Designing a helical minibinder against a cyanobacterial Tol protein

The target was a periplasmic component of the Tol biopolymer transport system from Cyanobacteriota, possibly a single domain of it. Its site consisted of strands and neighboring loops, where hydrophobic and charged side chains mingled.

Target sequence: MDQSLNSRFNDEQPSLSGDGRWLALVSNRNGAREILVYDLRNNQLISLPGLNQANTIAESPSLSRTGRYLVYLSSIQGRPDIALYDRLTKKTELLTLNYRQWVRNPKISPDGRYIVFETAKRGQWDIEILDRGPQIELDITEGAPVENPPTAP

Starting binder, 90 residues: QSEEDKEKLRRTLEKMRERMFERAEKLIEKDLGAEVLRDRFMEIAFETFEEFNALNDGDEDREERREQFLDIIVELFSLLSEAELARAAQ

The predicted pose of the binder on its target:
Amino acid sequence: MDQSLNSRFNDEQPSLSGDGRWLALVSNRNGAREILVYDLRNNQLISLPGLNQANTIAESPSLSRTGRYLVYLSSIQGRPDIALYDRLTKKTELLTLNYRQWVRNPKISPDGRYIVFETAKRGQWDIEILDRGPQIELDITEGAPVENPPTAP
Amino acid sequence: QSEEDKEKLRRTLEKMRERMFERAEKLIEKDLGAEVLRDRFMEIAFETFEEFNALNDGDEDREERREQFLDIIVELFSLLSEAELARAAQ
């Protein structure tokens, strides 16, 4: 496997964790569009067990503050669904199974609780905000400085 | 669309963003219950998105601005999360 951050294949759609350590991106270096996560501290790709599956497309990644939660657009159900991968438990949850509209462009809040995405309604794109609920394990680093994500222009 | 029109739009969207966060911060000051505060943040987000869509017309940068707007909504909900944590610590 190519361990370089840069490659000759289409490495697209970067997402940086709020702590600056983890870089998610979409790559076809393994023969299909997959999500890769790069550890910028140790300069290596990390394993994501169960995330990239055969005959599926994974794209549009977004990482929480410490990189524990990764939301992305998945085709595992035969059409796009927003999925959440928990790097601690190594499990994936499909968040939009009951949606009848097209979905895209998921973004996760730094603490992992809120997911913002687009849905096609009434002939135009609209937003949806999913609250995972107060019971989830928040992705925050106790005692560490909180890094603000870059402000979009 | 001229460069003048693009700059005017950029400034208008920035003021919209500023108003959104001002509304959100005032709500935090009101000591609302957690569910009420969250519902009001949802209202602010949806209202601001409708305003954004009315302004974000059909030039080549339209889709990029939509993605940037989603990042702004994530920032809004980061502010909500910080407020919820501060209240739990009291």
């Amino acid at each position: 496997m190519d361990q370089s951050l840069n490659s000759r294949f289409n490495d697209e759609q970067p997402s940086l964790s709020g702590d600056g350590r983890w870089l998610a991106l979409v790559s076809n270096r393994n023969g299909a569009r997959e999500i890769l996560v790069y550890d910028l501290r140790n300069n290596q790709l990390i394993s994501l067990p169960g995330l990239n599956q055969a005959n599926t497309i994974a794209e549009s990644p977004s990482l929480s503050r410490t990189g524990r939660y990764l939301v992305y657009l998945s085709s595992i159900q035969g059409r796009p669904d927003i999925a959440l991968y928990d790097r601690l438990t190594k499990k994936t949850e499909l968040l939009t199974l009951n949606y009848r509209q097209w979905v895209r462009n998921p973004k996760i809040s730094p603490d992992g609780r809120y997911i913002v995405f687009e849905t096609a309604k009434r002939g135009q794109w609209d937003i949806e905000i999913l609250d995972r609920g107060p019971q989830i394990e928040l992705d925050i680093t106790e005692g560490a400085p909180v890094e603000n994500p870059p402000t979009a222009p | 669309q001229s460069e003048e029109d693009k700059e005017k739009l950029r400034r208008t969207l920035e003021k919209m963003r500023e108003r959104m966060f001002e509304r959100a911060e005032k709500l935090i000051e009101k000591d609302l219950g957690a569910e009420v505060l969250r519902d009001r943040f949802m209202e602010i987000a949806f209202e601001t998105f409708e305003e954004f869509n009315a302004l974000n017309d059909g030039d080549e940068d339209r889709e990029e601005r939509r993605e940037q707007f989603l990042d702004i909504i994530v920032e809004l909900f980061s502010l909500l999360s910080e407020a919820e944590l501060a209240r739990a610590a009291q």

All structures and outcomes described here were computational predictions, and none was measured experimentally.

The starting binder used its second and third helices. Its M42, F46, F49, I73 and F77 covered the target's strand residues Y114, V116, I127 and I129, while charged side chains formed salt bridges around them. Each trial made substitutions in the incumbent, the best design so far, and was compared with it.

Trial 1 combined M42Q and F77I, and scored below the starting design. Binder position 42, which had rested on the target's I129, now hydrogen bonded to the backbone of I127 and I129. The isoleucine at 77 kept the phenylalanine's contacts with Y114 and I129 and added S109 and V116. These additions may not have compensated for losing a hydrophobic methionine and a broad aromatic ring.

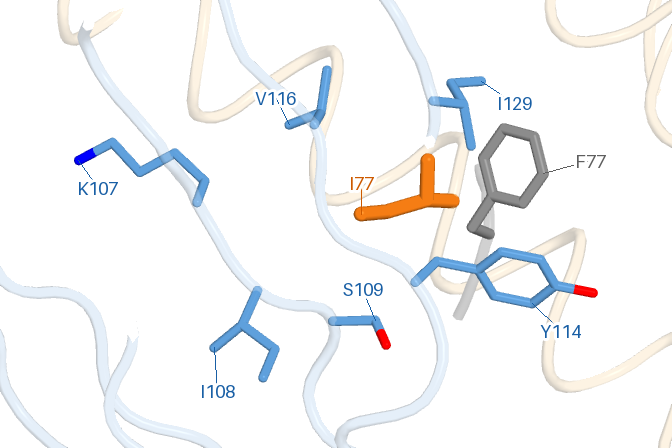
F77I near the target's Y114, V116 and I129, with the old side chain gray, the new one orange and target residues blue. Each close-up shows one of several predicted models, with close polar atoms joined by dashes; the discussion ignores those that don't recur across predictions.

Trial 2, S78Y with E84A, was predicted to be strongly deleterious. The tyrosine, like the serine before it, simply touched the target's P110, while the alanine gave up a salt bridge to R113. That lost charge pair was a plausible cause, although the substitutions were not separated.

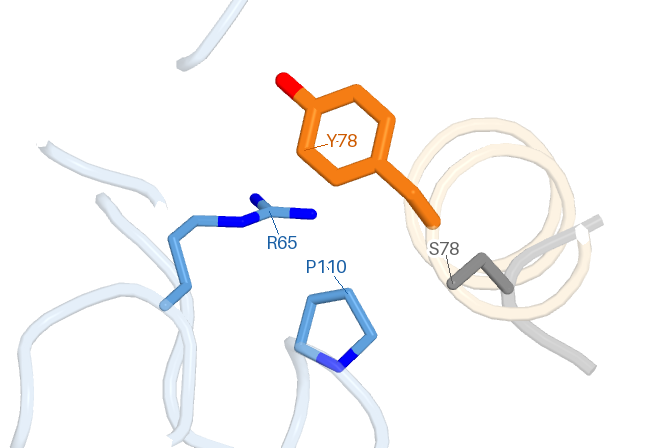
S78Y beside the target's R65 and P110.

In trial 3, F46R and V74A together were predicted to be beneficial. The binder's F46 had lain against the target's I127 and I129. Arginine still touched I127, but also hydrogen bonded to its backbone and formed a salt bridge with E128, suggesting that a long, basic side chain suited this strand. The smaller residue at 74 left V116 but stayed against K107. Both substitutions were carried forward into the new incumbent.

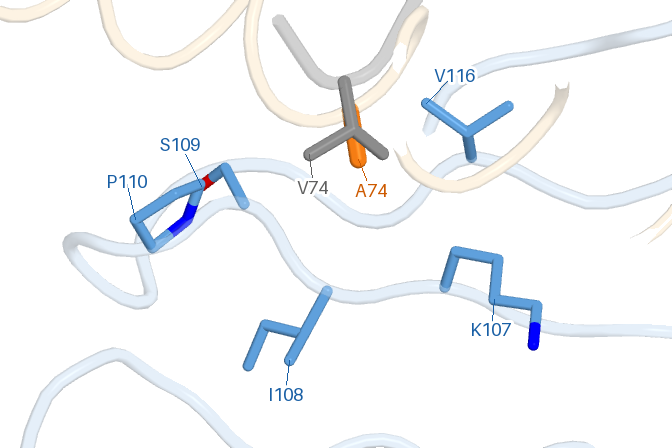
V74A among the target's K107, P110 and V116.

Trial 4 introduced R46Y and S81F and scored far below the incumbent. The binder could not be placed reliably, so no new contacts could be read. The pair removed the arginine that bridged to the target's E128 and the serine hydroxyl that bonded to D111, and either loss could have mattered.

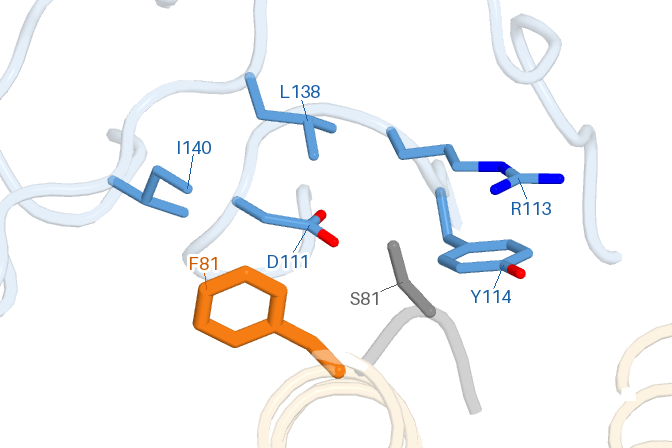
S81F with the target's D111, R113, Y114 and L138.

R66N and L85A, in trial 5, were predicted to be highly deleterious. The binder's R66 had formed a salt bridge with the target's E118, which the short, neutral asparagine only grazed. Alanine at 85 lost the leucine's contact with L138. Although R66 sat near the like-charged R104, its bridge may have been worth that cost.

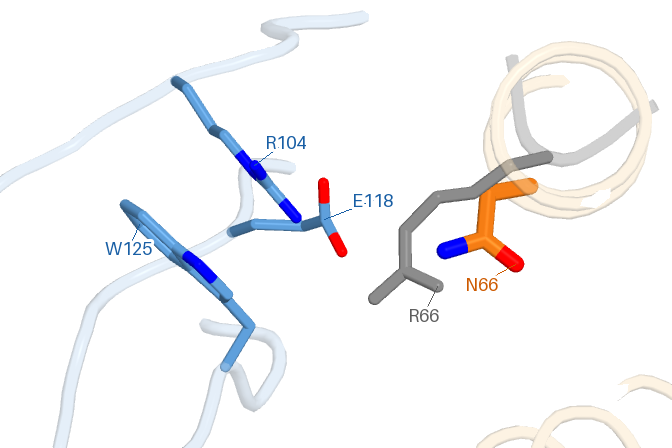
R66N near the target's R104, E118 and W125.

Trial 6 paired A74S with L80F and also scored well below the incumbent. Serine reached the target's S109 and V116 as well as K107, and phenylalanine lay against Y114 as leucine had. The binder's E84, however, lost a hydrogen bond to Y114. A partly buried hydroxyl or a crowding ring might have been responsible, but the contacts did not settle it.

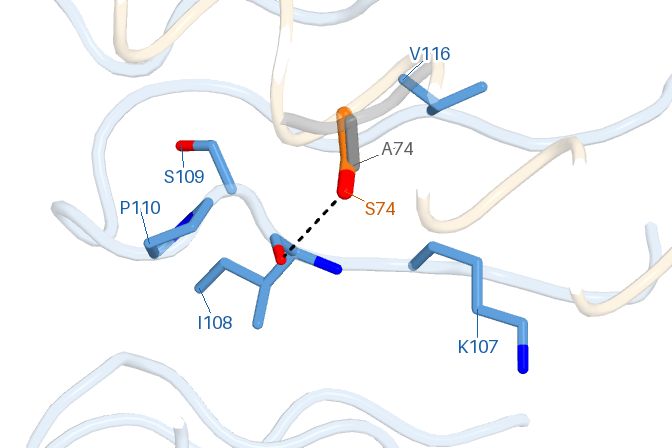
A74S beside the target's K107, S109 and V116.

For trial 7, R46P with E82Y, the prediction was strongly deleterious. Proline lost all of the arginine's interactions with the target's I127 and E128, and proline also tends to disrupt helices. Binder position 82 made no lasting contact before or after, so suspicion fell mainly on position 46.

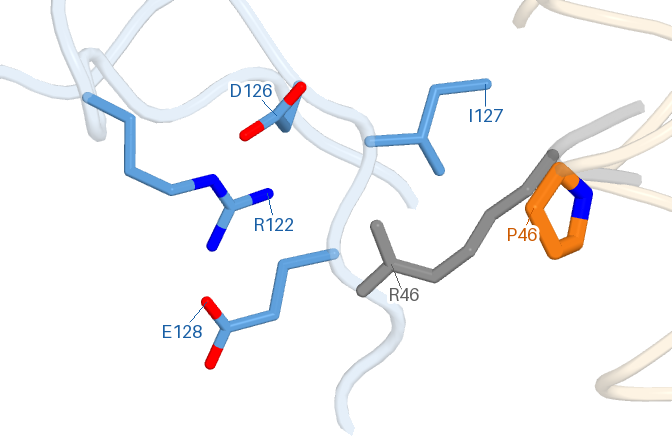
R46P opposite the target's D126, I127 and E128.

Trial 8 made R46L and E75D, and scored below the incumbent. Leucine kept contact with the target's I127 but could supply neither the backbone hydrogen bond nor the bridge to E128. The shorter acid at 75 almost lost touch with P110. The result was consistent with position 46 benefiting from polar interactions as well as bulk.

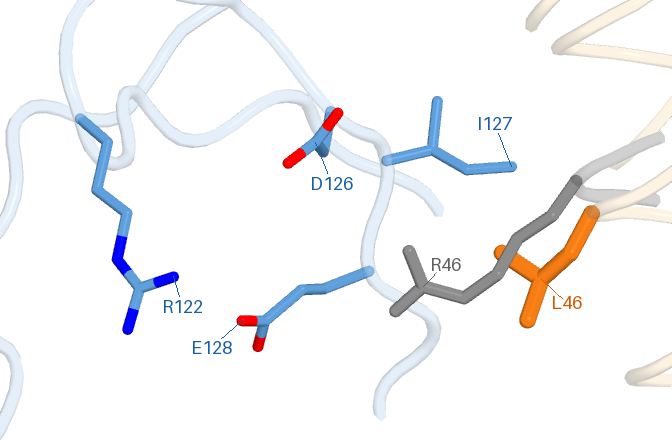
R46L with the target's D126, I127 and E128.

Trial 9 brought in E67S and S78H, a pair predicted to be beneficial. The binder's E67 had only brushed the target's N105 and K107, whereas serine hydrogen bonded to K107. Histidine at 78 kept the contact with P110 and added hydrogen bonds to R65 and the backbone of D111, which tyrosine had not made in trial 2. Either gain could have helped, and both substitutions joined the incumbent.

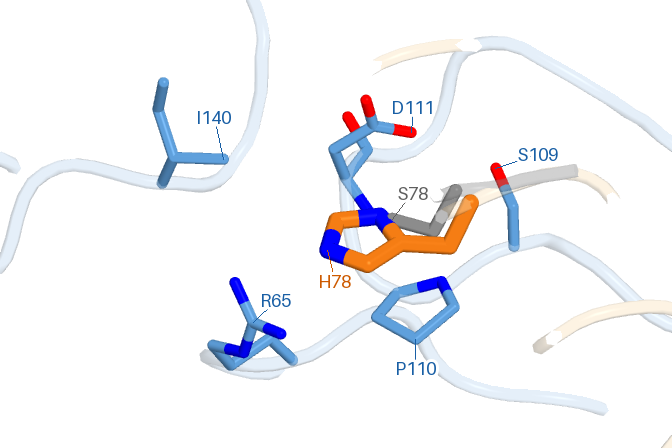
S78H among the target's R65, P110 and D111.

With R38Y and L70R, trial 10 scored far below the incumbent. The binder adopted a different pose, with Y38 against the target's I57 and S75, and R70 against Q101. Previously, R38 had bridged to D131 and L70 had nestled among N105, K107, E118 and I127. Losing that bridge, or placing a positive charge beside K107, may have made the original pose unfavorable.

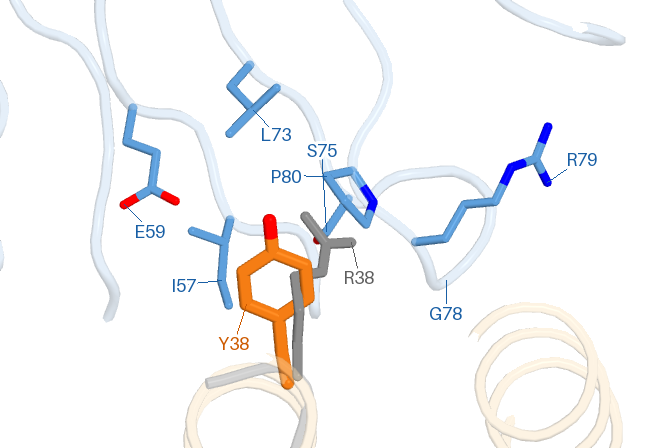
R38Y near the target's I57 and S75, with the old binder laid onto the new pose.

Trial 11, F49L and S81A, was predicted to be markedly deleterious, and the pose shifted. The binder's F49 had spanned the target's E118, D126 and I127, whereas leucine met I127 and I129. Alanine at 81 touched P110 and could no longer hydrogen bond to D111. The binder's R38 also lost its bridge to D131, suggesting that one or both replaced residues had helped hold the helices in register.

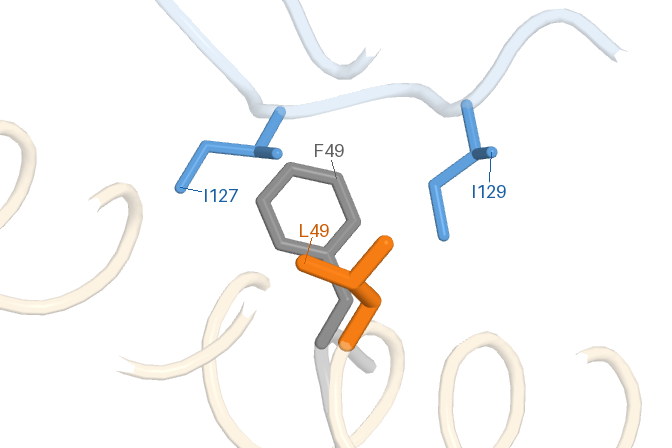
F49L by the target's I127 and I129, with the old binder superimposed on the new pose.

In trial 12, K26R and D71E were predicted to be neutral. Binder position 26, on the first helix, had no persistent target contact either way. Glutamate at 71 gave up the aspartate's salt bridge and only skimmed the target's K107, so that bridge appeared dispensable here. The incumbent stayed.

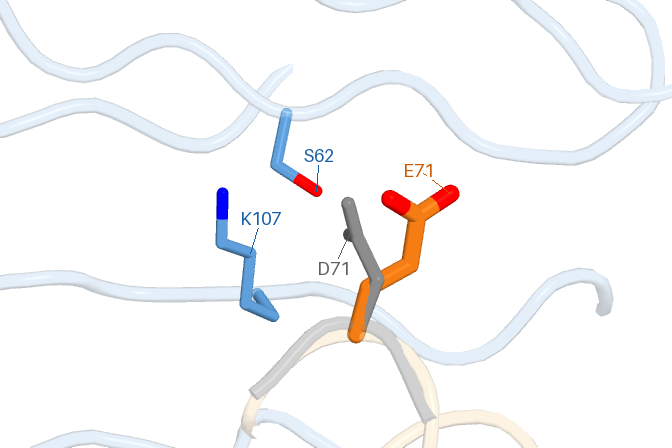
D71E near the target's S62 and K107.

Trial 13 combined F49L with D71E and scored below the incumbent. This time the binder's E71 did bridge to the target's K107. Yet L49 again moved onto I127 and I129, the pose shifted, and R38 lost D131. Since D71E had been tolerated in trial 12, the recurring shift pointed to the missing ring at 49.

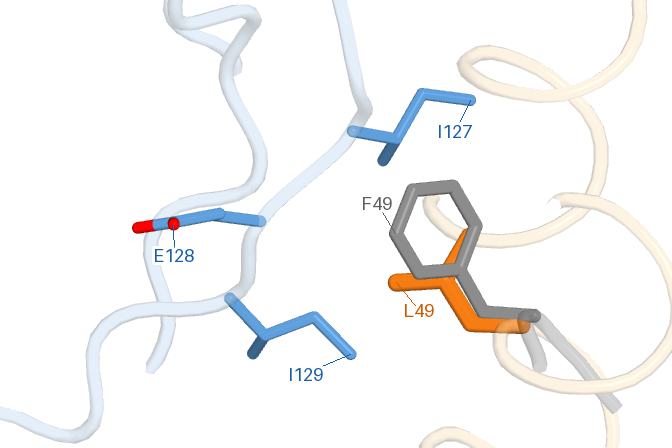
F49L with the target's I127, E128 and I129, the old binder overlaid on the new pose.

M42H and S81Y, in trial 14, were predicted to be deleterious. Histidine touched the target's I129 but lost the methionine's contact with I127. Tyrosine lay against D111 and L138 without the serine's hydrogen bond. The binder's R46 also lost its polar links to I127 and E128, so the rings may have disturbed the surrounding fit.

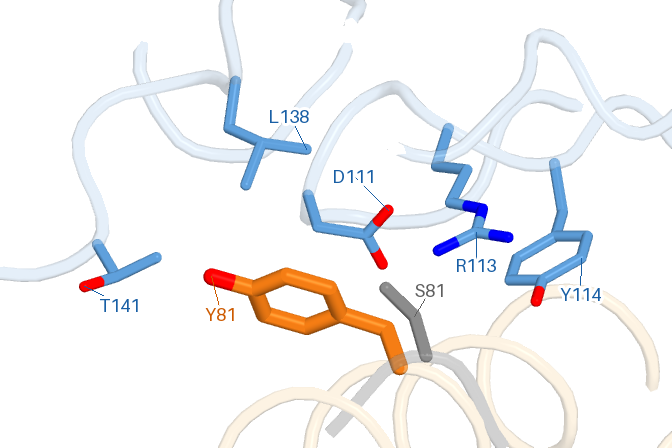
S81Y beside the target's D111, Y114 and L138.

Trial 15 made L70Q and E84Y, and scored far below the incumbent. No trustworthy pose emerged. The pair removed the leucine that sat between the target's K107 and I127, along with the glutamate that engaged R113 and Y114. Which loss mattered more remained unresolved.

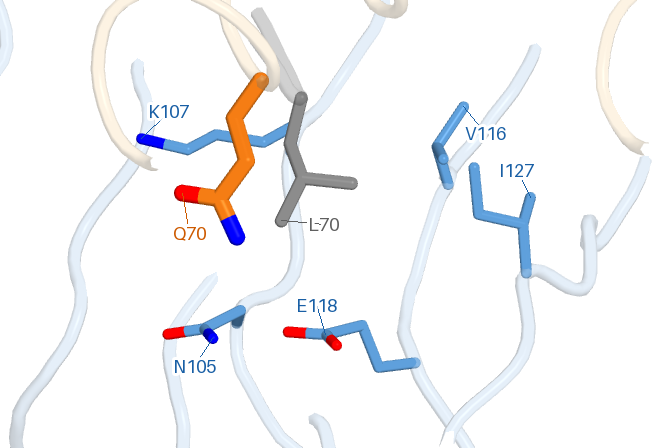
L70Q near the target's K107, E118 and I127, with the variant laid onto the earlier design's pose.

The best design overall was therefore that of trial 9, carrying F46R, E67S, V74A and S78H. It scored far above the start, and its interface was predicted with confidence.

Final binder: QSEEDKEKLRRTLEKMRERMFERAEKLIEKDLGAEVLRDRFMEIARETFEEFNALNDGDEDREERRSQFLDIIAELFHLLSEAELARAAQ

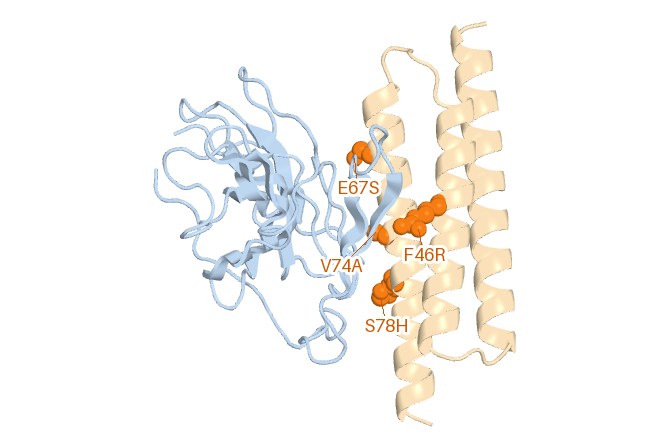
The final complex, with the target pale blue, the binder pale orange and side chains that differ from the start as orange spheres.

Because substitutions came in pairs, preferences at single positions remained inferences. The predictions favored a hydrophobic center, with the binder's M42, F49, L70, I73, F77 and L80 covering the target's Y114, V116, I127 and I129, and a small alanine at 74. Around it they favored matched charges: binder arginines at 38, 46 and 66 facing D131, E128 and E118, and a glutamate at 84 facing R113. Toward the target's loops, they favored compact hydrogen-bonding residues, with the binder's S67 at K107, H78 at R65 and the D111 backbone, and S81 at D111. They argued against polar replacements at binder positions 42 and 70, shrinking the ring at 49, aromatic bulk at 81, and giving up the salt bridges at 38, 46, 66 or 84.